# A nanobody against a Glycomyces tail specific protease domain-containing protein

The target was a tail specific protease domain-containing protein from Glycomyces, possibly a single domain of it: MAETEDQLLGEFQRGPAIFTVFQTAKDPNVIRVDCRDNGGGPNPAATFLEGIGEPPYWHGAWNRDRWCPWIVAETRKVVKKPH

The starting nanobody, numbered sequentially like the target, was: EVQLVESGGGLVQPGGSLRLSCAASGRTASRYSLAWFRQAPGQEREFVAGIFRLSGYTLYADSVRGRFTNSRDNSKNTLYLQMNSLRAEDTAVYYCAATSSGVVRGLVDADGLDYWGQGTLVTVSS

Predicted structure:
């Protein structure tokens, strides 16, 4: 049967912020990145709606965060990491 | 460097329980995600359970899901595996292993593990 839960693919961090990367159960092309930090979480930070090669949708204040290009780069490493 | 020492193995009847411990030591021990693997005679090592160091998310092999619980006490750098409802096919040497990788394949594939313990034997027999 198909997956009923989103699948964890990996994690990375920047200082106190911990990012977790999931492949969604409903659509394997959709990648969700959540962030947990000193202010709380985990909460959505980015959603790659059309695969990892396209720019993501940024949630809330993340769309103005100076680390957006870095978060994209780290997420791509997690999703396409060679064995 | 990280050193891993397993303990808690033994002989148990089917349906019984055991709790394995893995003491992780070394100045960088907290920088590693930890996993349990097991190896039965004549078989390759197989992934049992793992825990990511940053998020604390745990992963389980399908064969143990619902019966085994993986947990980590960060204050003691100790990984635990609570094994319930044990079956004959759980008989194996259980290894603790560590990886600096942040991706699932680095934790669930034996080739992705950087450090290994010496193992502790679990025998499930009537």
């Amino acid at each position: 049967m198909a997956e009923t839960e989103d699948q964890l693919l990996g994690e990375f961090q920047r200082g106190p912020a911990i990012f977790t990367v999931f492949q969604t159960a409903k659509d394997p092309n959709v990648i969700r990145v959540d962030c947990r930090d000193n202010g709380g979480g985990p909460n959505p930070a980015a959603t790659f709606l059309e695969g990892i090669g396209e720019p993501p949708y940024w949630h809330g204040a993340w769309n103005r965060d100076r680390w957006c290009p870095w978060i994209v780069a780290e997420t791509r490493k997690v999703v396409k990491k060679p064995h | 460097e990280v050193q891993l020492v397993e303990s808690g193995g033994g002989l148990v009847q089917p349906g019984g329980s055991l709790r394995l411990s893995c003491a992780a030591s070394g100045r960088t021990a907290s920088r590693y995600s930890l996993a349990w693997f097991r190896q039965a005679p004549g078989q390759e090592r197989e992934f049992v359970a793992g825990i990511f160091r940053l998020s604390g998310y745990t992963l389980y092999a399908d064969s143990v899901r619902g019966r085994f619980t993986n947990s980590r006490d960060n204050s003691k750098n100790t990984l635990y595996l609570q094994m319930n409802s044990l079956r004959a096919e759980d008989t194996a040497v259980y290894y603790c292993a560590a990886t600096s990788s942040g991706v699932v394949r680095g934790l669930v594939d034996a080739d992705g593990l950087d450090y290994w313990g010496q193992g502790t034997l679990v025998t499930v027999s009537s």

The structures and binding effects described here, however plausible, were computed rather than measured.

## CDR2 and CDR3 around target E11

Trial 1, the binder changes S33P/L54F/Y57E, was predicted to diminish binding greatly relative to the parent sequence, the best design at the time. Binder L54 had rested against target E11, F12, Q13 and I18, and binder Y57 against target L8 and F22. The variant could not be placed reliably. A charge beside those last two nonpolar residues may have contributed.

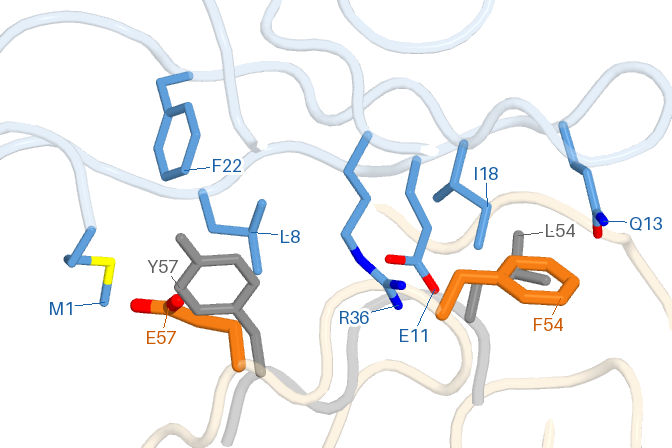
L54F/Y57E near target L8, E11, I18 and F22, with old side chains gray, new ones orange and target residues blue. The close-ups each come from a single predicted structure, whose polar contacts are dashed; a bond that most other predictions lack is treated as absent in the text.

In trial 2, S33Y/Y57N/G102S reduced predicted binding. Binder S33 had only grazed target E11, whereas binder G102 had shared a backbone hydrogen bond with it. No dependable complex emerged, although losing the ring at binder position 57 was one plausible cost.

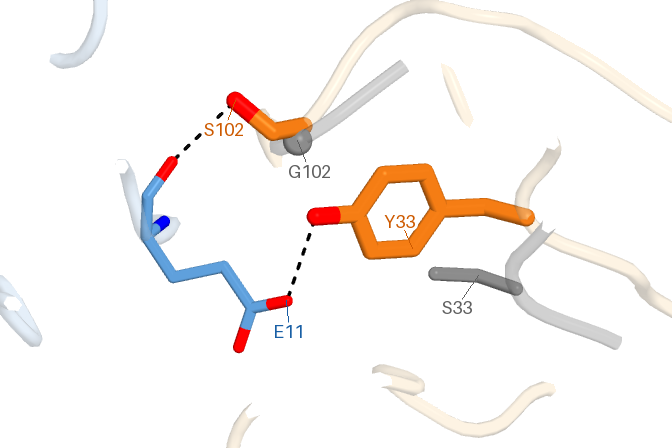
G102S/S33Y beside target E11.

Trial 3, F52Y/L54M/S55K, was predicted to be very harmful. All three original residues had touched target E11, with binder S55 hydrogen bonding through both backbone and side chain. Lysine might seem a natural partner for glutamate, but no credible binding geometry supported that pairing.

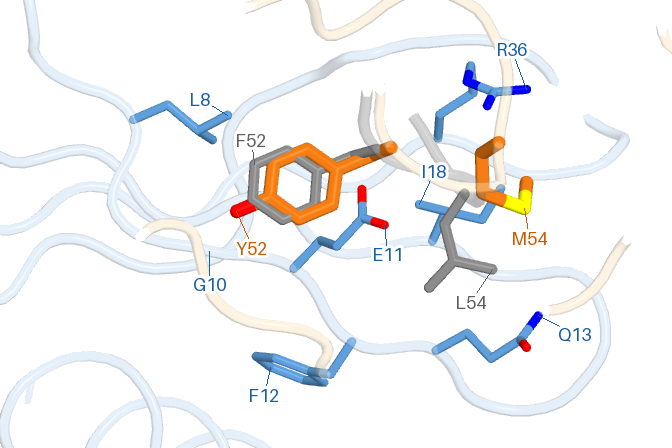
L54M/F52Y, overlaid on the earlier pose, near target L8, E11 and I18.

With F52H/G102A/D111R in trial 4, predicted binding was sharply reduced. Binder F52 had lain against target L8 and E11, while binder D111 had no stable partner. Histidine may have been too polar for the leucine, but the uncertain structure left the cause open.

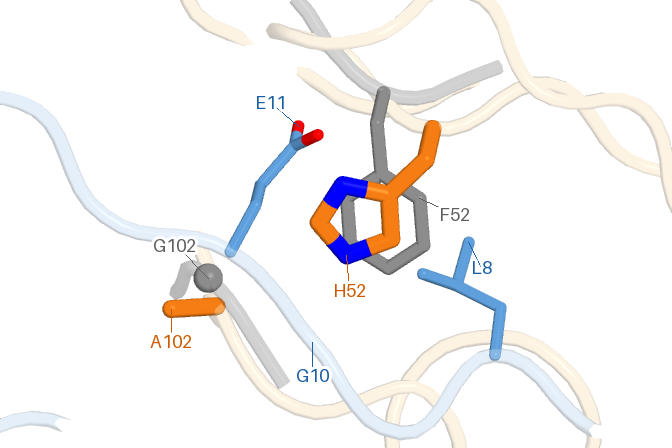
F52H/G102A beside target L8, G10 and E11.

Trial 5 made L54F alone, which was predicted to be harmful. Besides its side-chain packing, binder L54 had made backbone hydrogen bonds to target E11 and R36. The variant had no clear placement, suggesting that a larger, rigid ring fitted this part of the loop poorly.

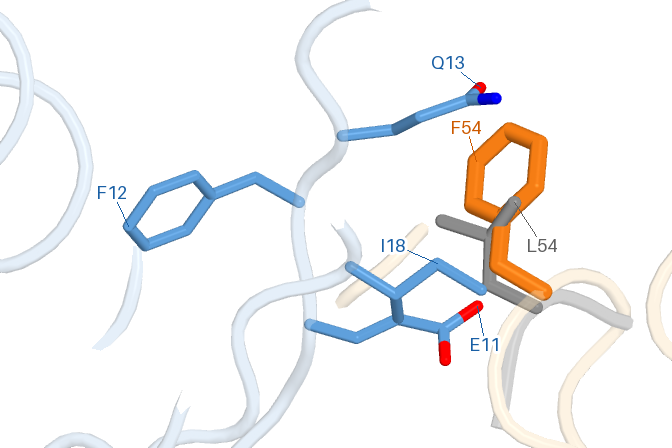
L54F among target E11, F12, Q13 and I18.

Trial 6, F52V/L54K/D109N, left predicted binding essentially unchanged, and the parent sequence was retained. Binder V52 still touched target L8 and E11, and binder K54 kept the backbone bonds while packing less widely. Binder R53 traded its hydrogen bond to target Q13 for a salt bridge with E11, and binder R105 left target H83 to bond with the backbone of K77 and V78. Apparently neither a ring at binder position 52 nor leucine at 54 was essential.

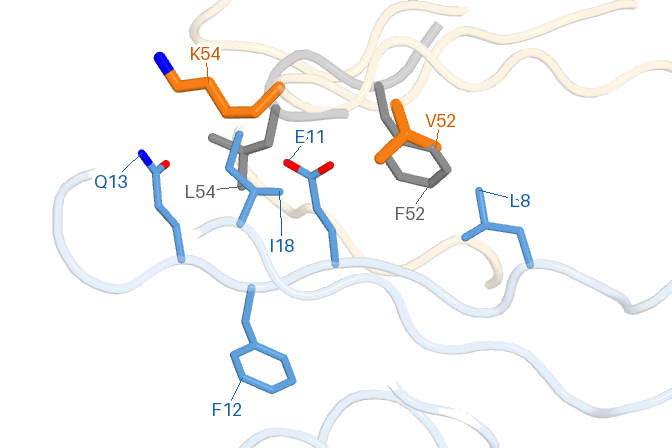
L54K/F52V near target L8, E11, Q13 and I18.

## CDR3 and the target's C-terminal end

In trial 7, G102Y/V103E/R105Y was predicted to diminish binding severely. Binder V103 had leaned on V78 in a target helix, and binder R105 on target H83. The variant lacked a trustworthy pose. Crowding at the former glycine, or a charge facing the target's valine, could have been responsible.

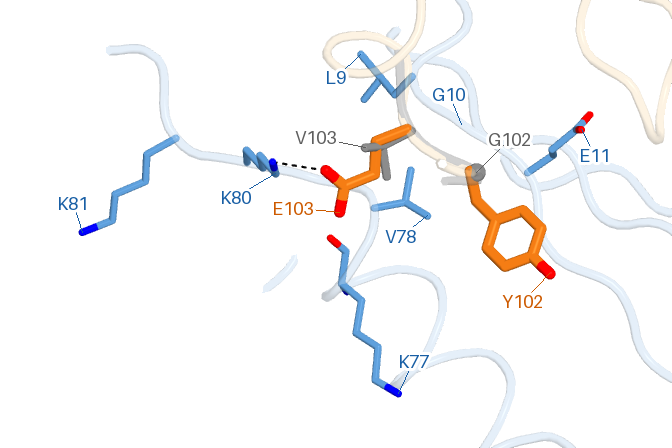
V103E/G102Y near target L9, E11, V78 and K81.

Trial 8, R105W, was predicted to boost binding and was carried forward. Where the arginine had touched target H83, the tryptophan lay against target K81 and P82. Its broad ring probably suited the proline and the lysine's hydrocarbon stem, and removing a positive charge near lysine may also have helped.

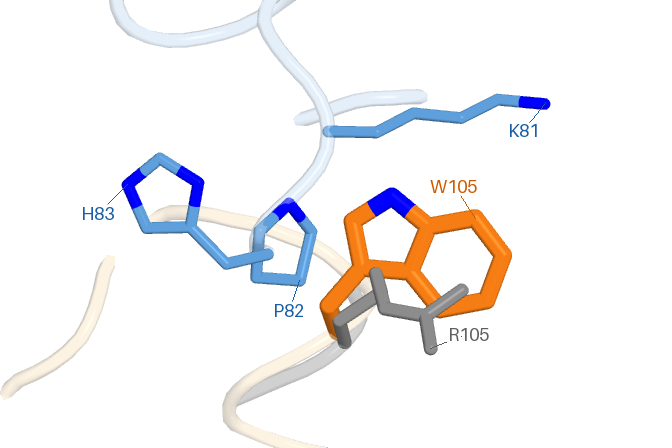
R105W beside target K81, P82 and H83.

## The target's strands, from L8 to R36

In trial 9, S55L reduced predicted binding against the new parent sequence. The leucine kept the backbone bond to target E11 and reached target I18, while binder Y57 gained contact with target T20. However, the serine's side-chain bond to E11 disappeared, as did the bond from binder L54 to target R36. The added packing seemingly did not repay those losses.

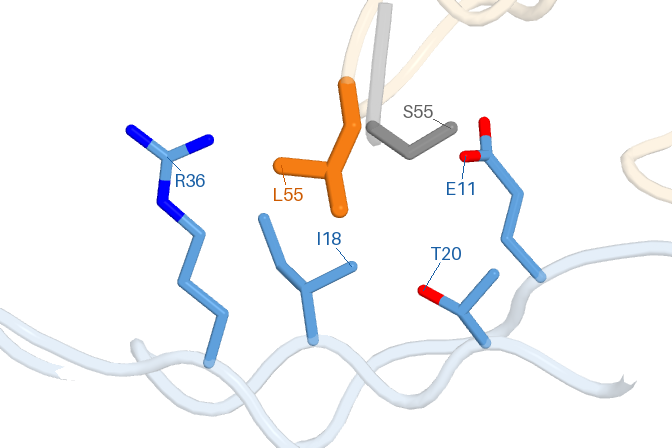
S55L among target E11, I18, T20 and R36.

Trial 10, F52L/L54G/S55L, was predicted to be strongly harmful. It altered the side chain facing target L8, removed the one spanning target E11 to Q13 and I18, and gave up the serine hydroxyl. Without a reliable model of the complex, the loss could not be assigned to any one change.

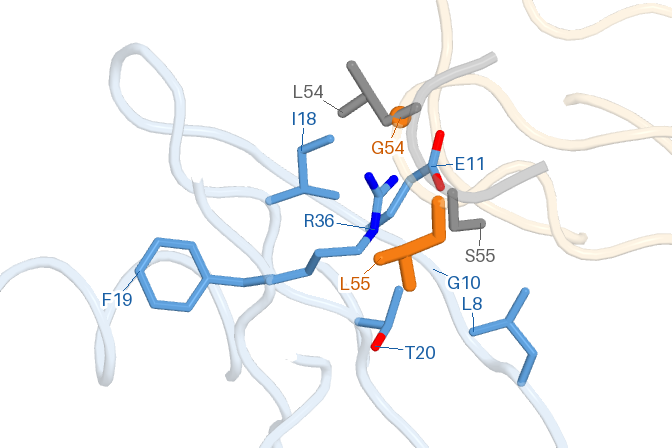
L54G/S55L, overlaid on the earlier pose, near target E11, I18 and R36.

R53W/G102F/W105S, in trial 11, greatly reduced predicted binding. Binder R53 had hydrogen bonded to target E11 and Q13, and binder W105 had covered target K81 and P82. No convincing pose remained. Serine presumably could not replace the tryptophan's surface, and the new rings may have crowded target E11.

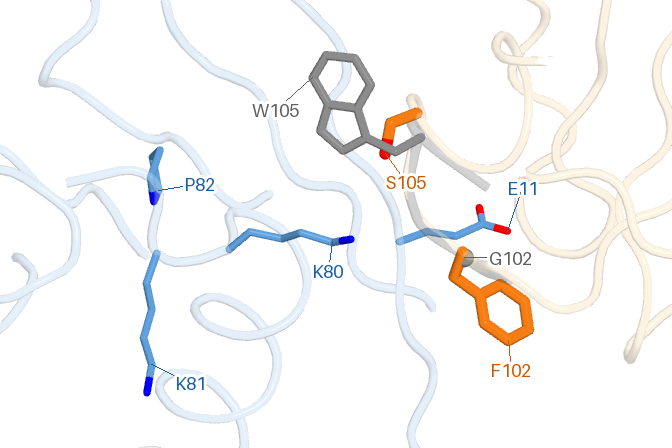
W105S/G102F with target E11, K80, K81 and P82.

Trial 12, R53E/Y57F/G102S, was predicted to diminish binding. Binder F57 preserved the packing against target L8 and F22, and binder S102 kept its backbone bond to target E11 while adding further contact. Binder E53, however, lost the arginine's hydrogen bonds and put a negative charge near that same glutamate. Repulsion was thus a likely cause, though it was not isolated.

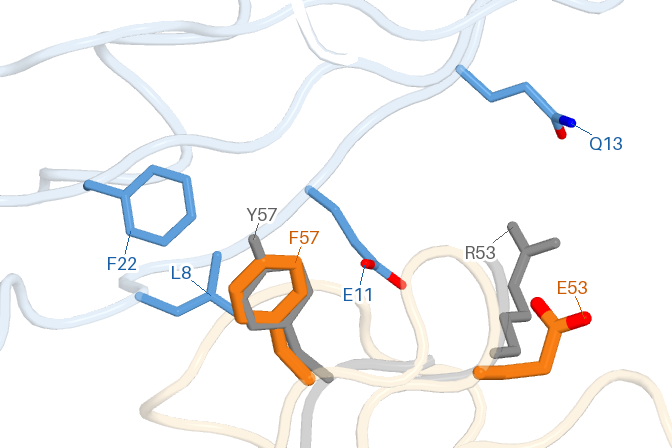
Y57F/R53E near target L8, E11, Q13 and F22.

For F52W/S55T/G102P in trial 13, predicted binding was much reduced. Each replaced residue had contacted target E11, and the variant's position was unresolved. Proline lacks an amide hydrogen and restricts the backbone, so it may have disrupted the pairing made by binder G102.

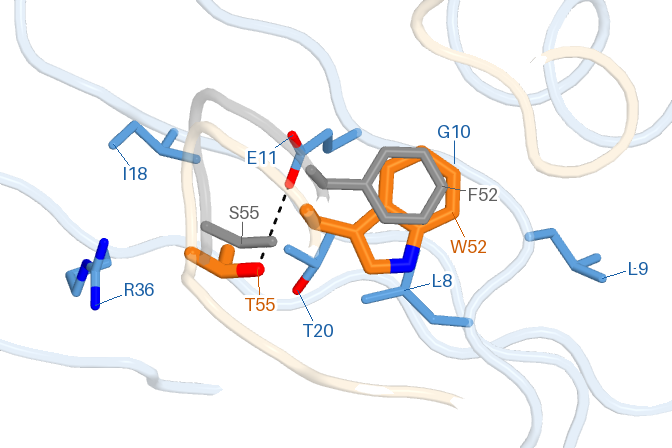
S55T/F52W near target L8, E11 and I18.

Trial 14, F52E/R53N/V104I, was predicted to be highly harmful. Binder V104 had paired its backbone with target L9 and packed against it. The new contacts could not be established, but glutamate at binder position 52 would plausibly suit neither the target's nonpolar L8 nor its acidic E11.

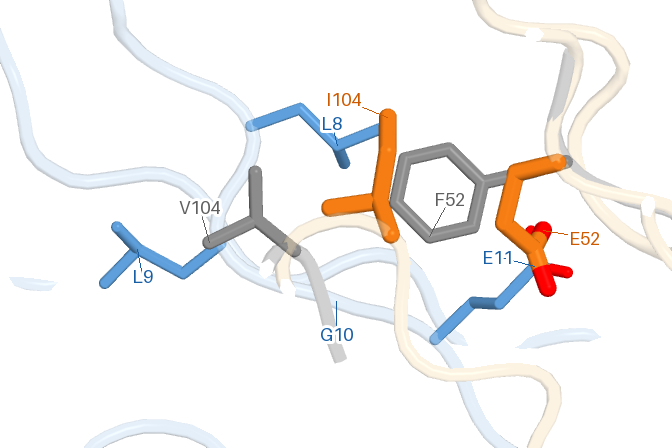
F52E/V104I, overlaid on the earlier pose, along target L8 to E11.

In trial 15, F52P/L54F/G102N was predicted to diminish binding markedly. All three sites had bordered target E11, and no firm pose was found. L54F had already been unfavorable alone, and proline may additionally have distorted CDR2.

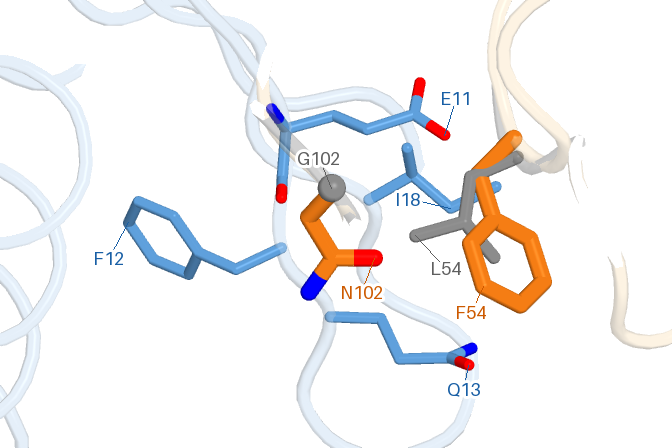
L54F/G102N, overlaid on the earlier pose, near target E11, F12, Q13 and I18.

Trial 16, F52L/S55L/L59F, improved predicted binding, and all three changes entered the parent sequence. Binder L52 touched target G10 as well as L8 and E11, binder L55 reached target I18, and binder F59 met target L8 from a previously unengaged position. Binder Y57 gained target T20, binder V104 gained target L8, and binder W105 bonded to the backbone of target V78. The hydrogen bonds lost in trial 9 were lost again, but wider nonpolar packing around L8 may now have outweighed them.

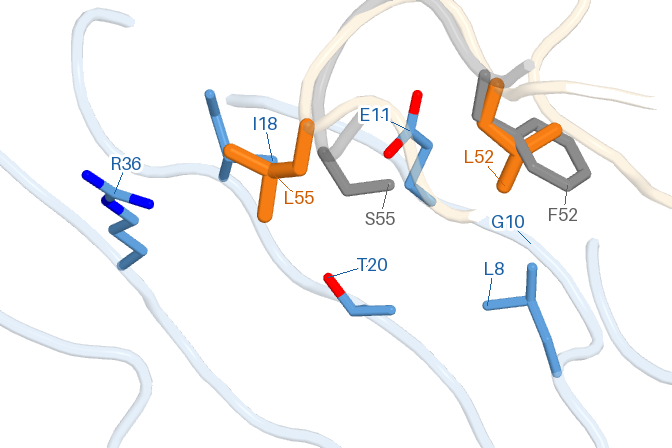
S55L/F52L near target L8, G10, E11 and I18.

R53G/L54G/V108T, in trial 17, was predicted to be helpful and was also kept. Both glycines retained backbone bonds to target E11, the packing of binder L54 vanished, and binder position 108 had no lasting contact before or after. These contacts did not explain the gain, although glycine may have eased the turn of the loop. The parent sequence now held every change from trial 10, showing how much their effect depended on the other residues present.

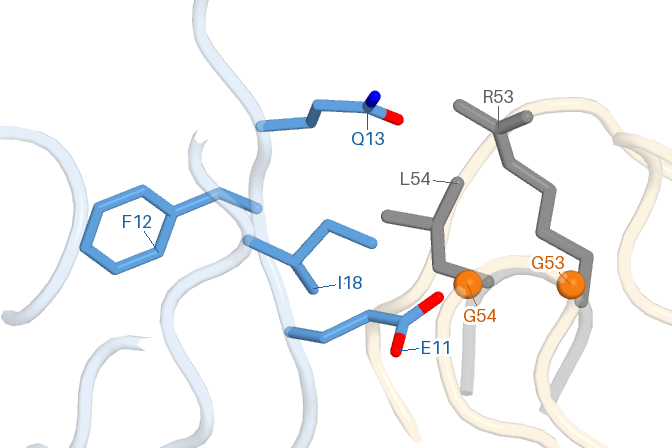
L54G/R53G beside target E11, F12, Q13 and I18.

Trial 18, L55S/Y57R/G102L, reduced predicted binding steeply. Binder L55 had rested on target I18 and R36, and binder Y57 on target L8, T20 and F22. The variant could not be positioned with confidence. Loss of that packing and added bulk at binder position 102 were both plausible causes.

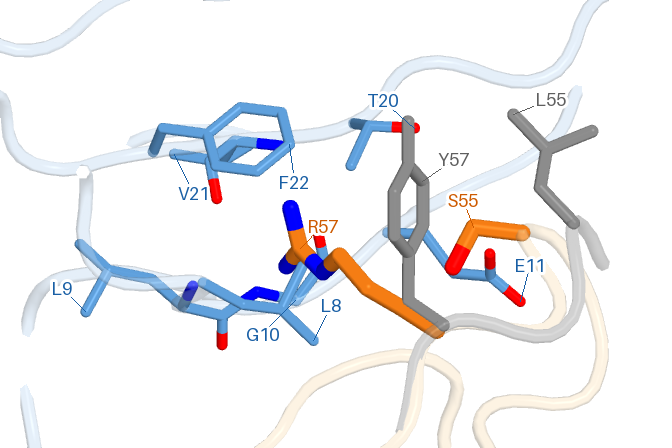
Y57R/L55S, overlaid on the earlier pose, near target L8, E11, T20 and F22.

## The interface as a whole

The best design came from trial 17 and carried F52L/R53G/L54G/S55L/L59F/R105W/V108T. Its predicted binding was greatly improved over the start, and its interface was modelled with moderate confidence.

Its sequence was: EVQLVESGGGLVQPGGSLRLSCAASGRTASRYSLAWFRQAPGQEREFVAGILGGLGYTFYADSVRGRFTNSRDNSKNTLYLQMNSLRAEDTAVYYCAATSSGVVWGLTDADGLDYWGQGTLVTVSS

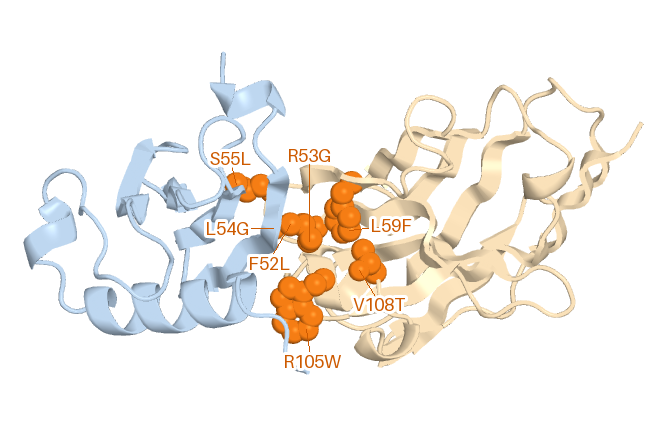
The final complex, with the target pale blue, the binder pale orange and side chains that differ from the start as orange spheres.

The predictions favored a binder that held the target's L8 to E11 strand through backbone hydrogen bonds, from binder positions 53, 54, 55 and 102 to target E11 and from binder V104 to target L9. Glycine served at 53, 54 and 102. Every variant replacing binder G102 fared worse, though always alongside other changes.

Around those bonds, the predictions favored nonpolar packing: leucine at binder position 52 against target L8, an aromatic ring at 57 over target L8 and F22, and the retained valines at 103 and 104 against target V78 and L9. Leucine at 55 was favored only in combination, entering with L52 and F59, although the contact made by binder F59 was not evident in the final interface. Tryptophan at 105, against target K80 to P82, was the one gain traced to a single change.

The predictions argued against phenylalanine at binder position 54 and, less directly, against acidic residues near target E11, charged residues at binder positions 57 and 103, and bulk or proline at 102.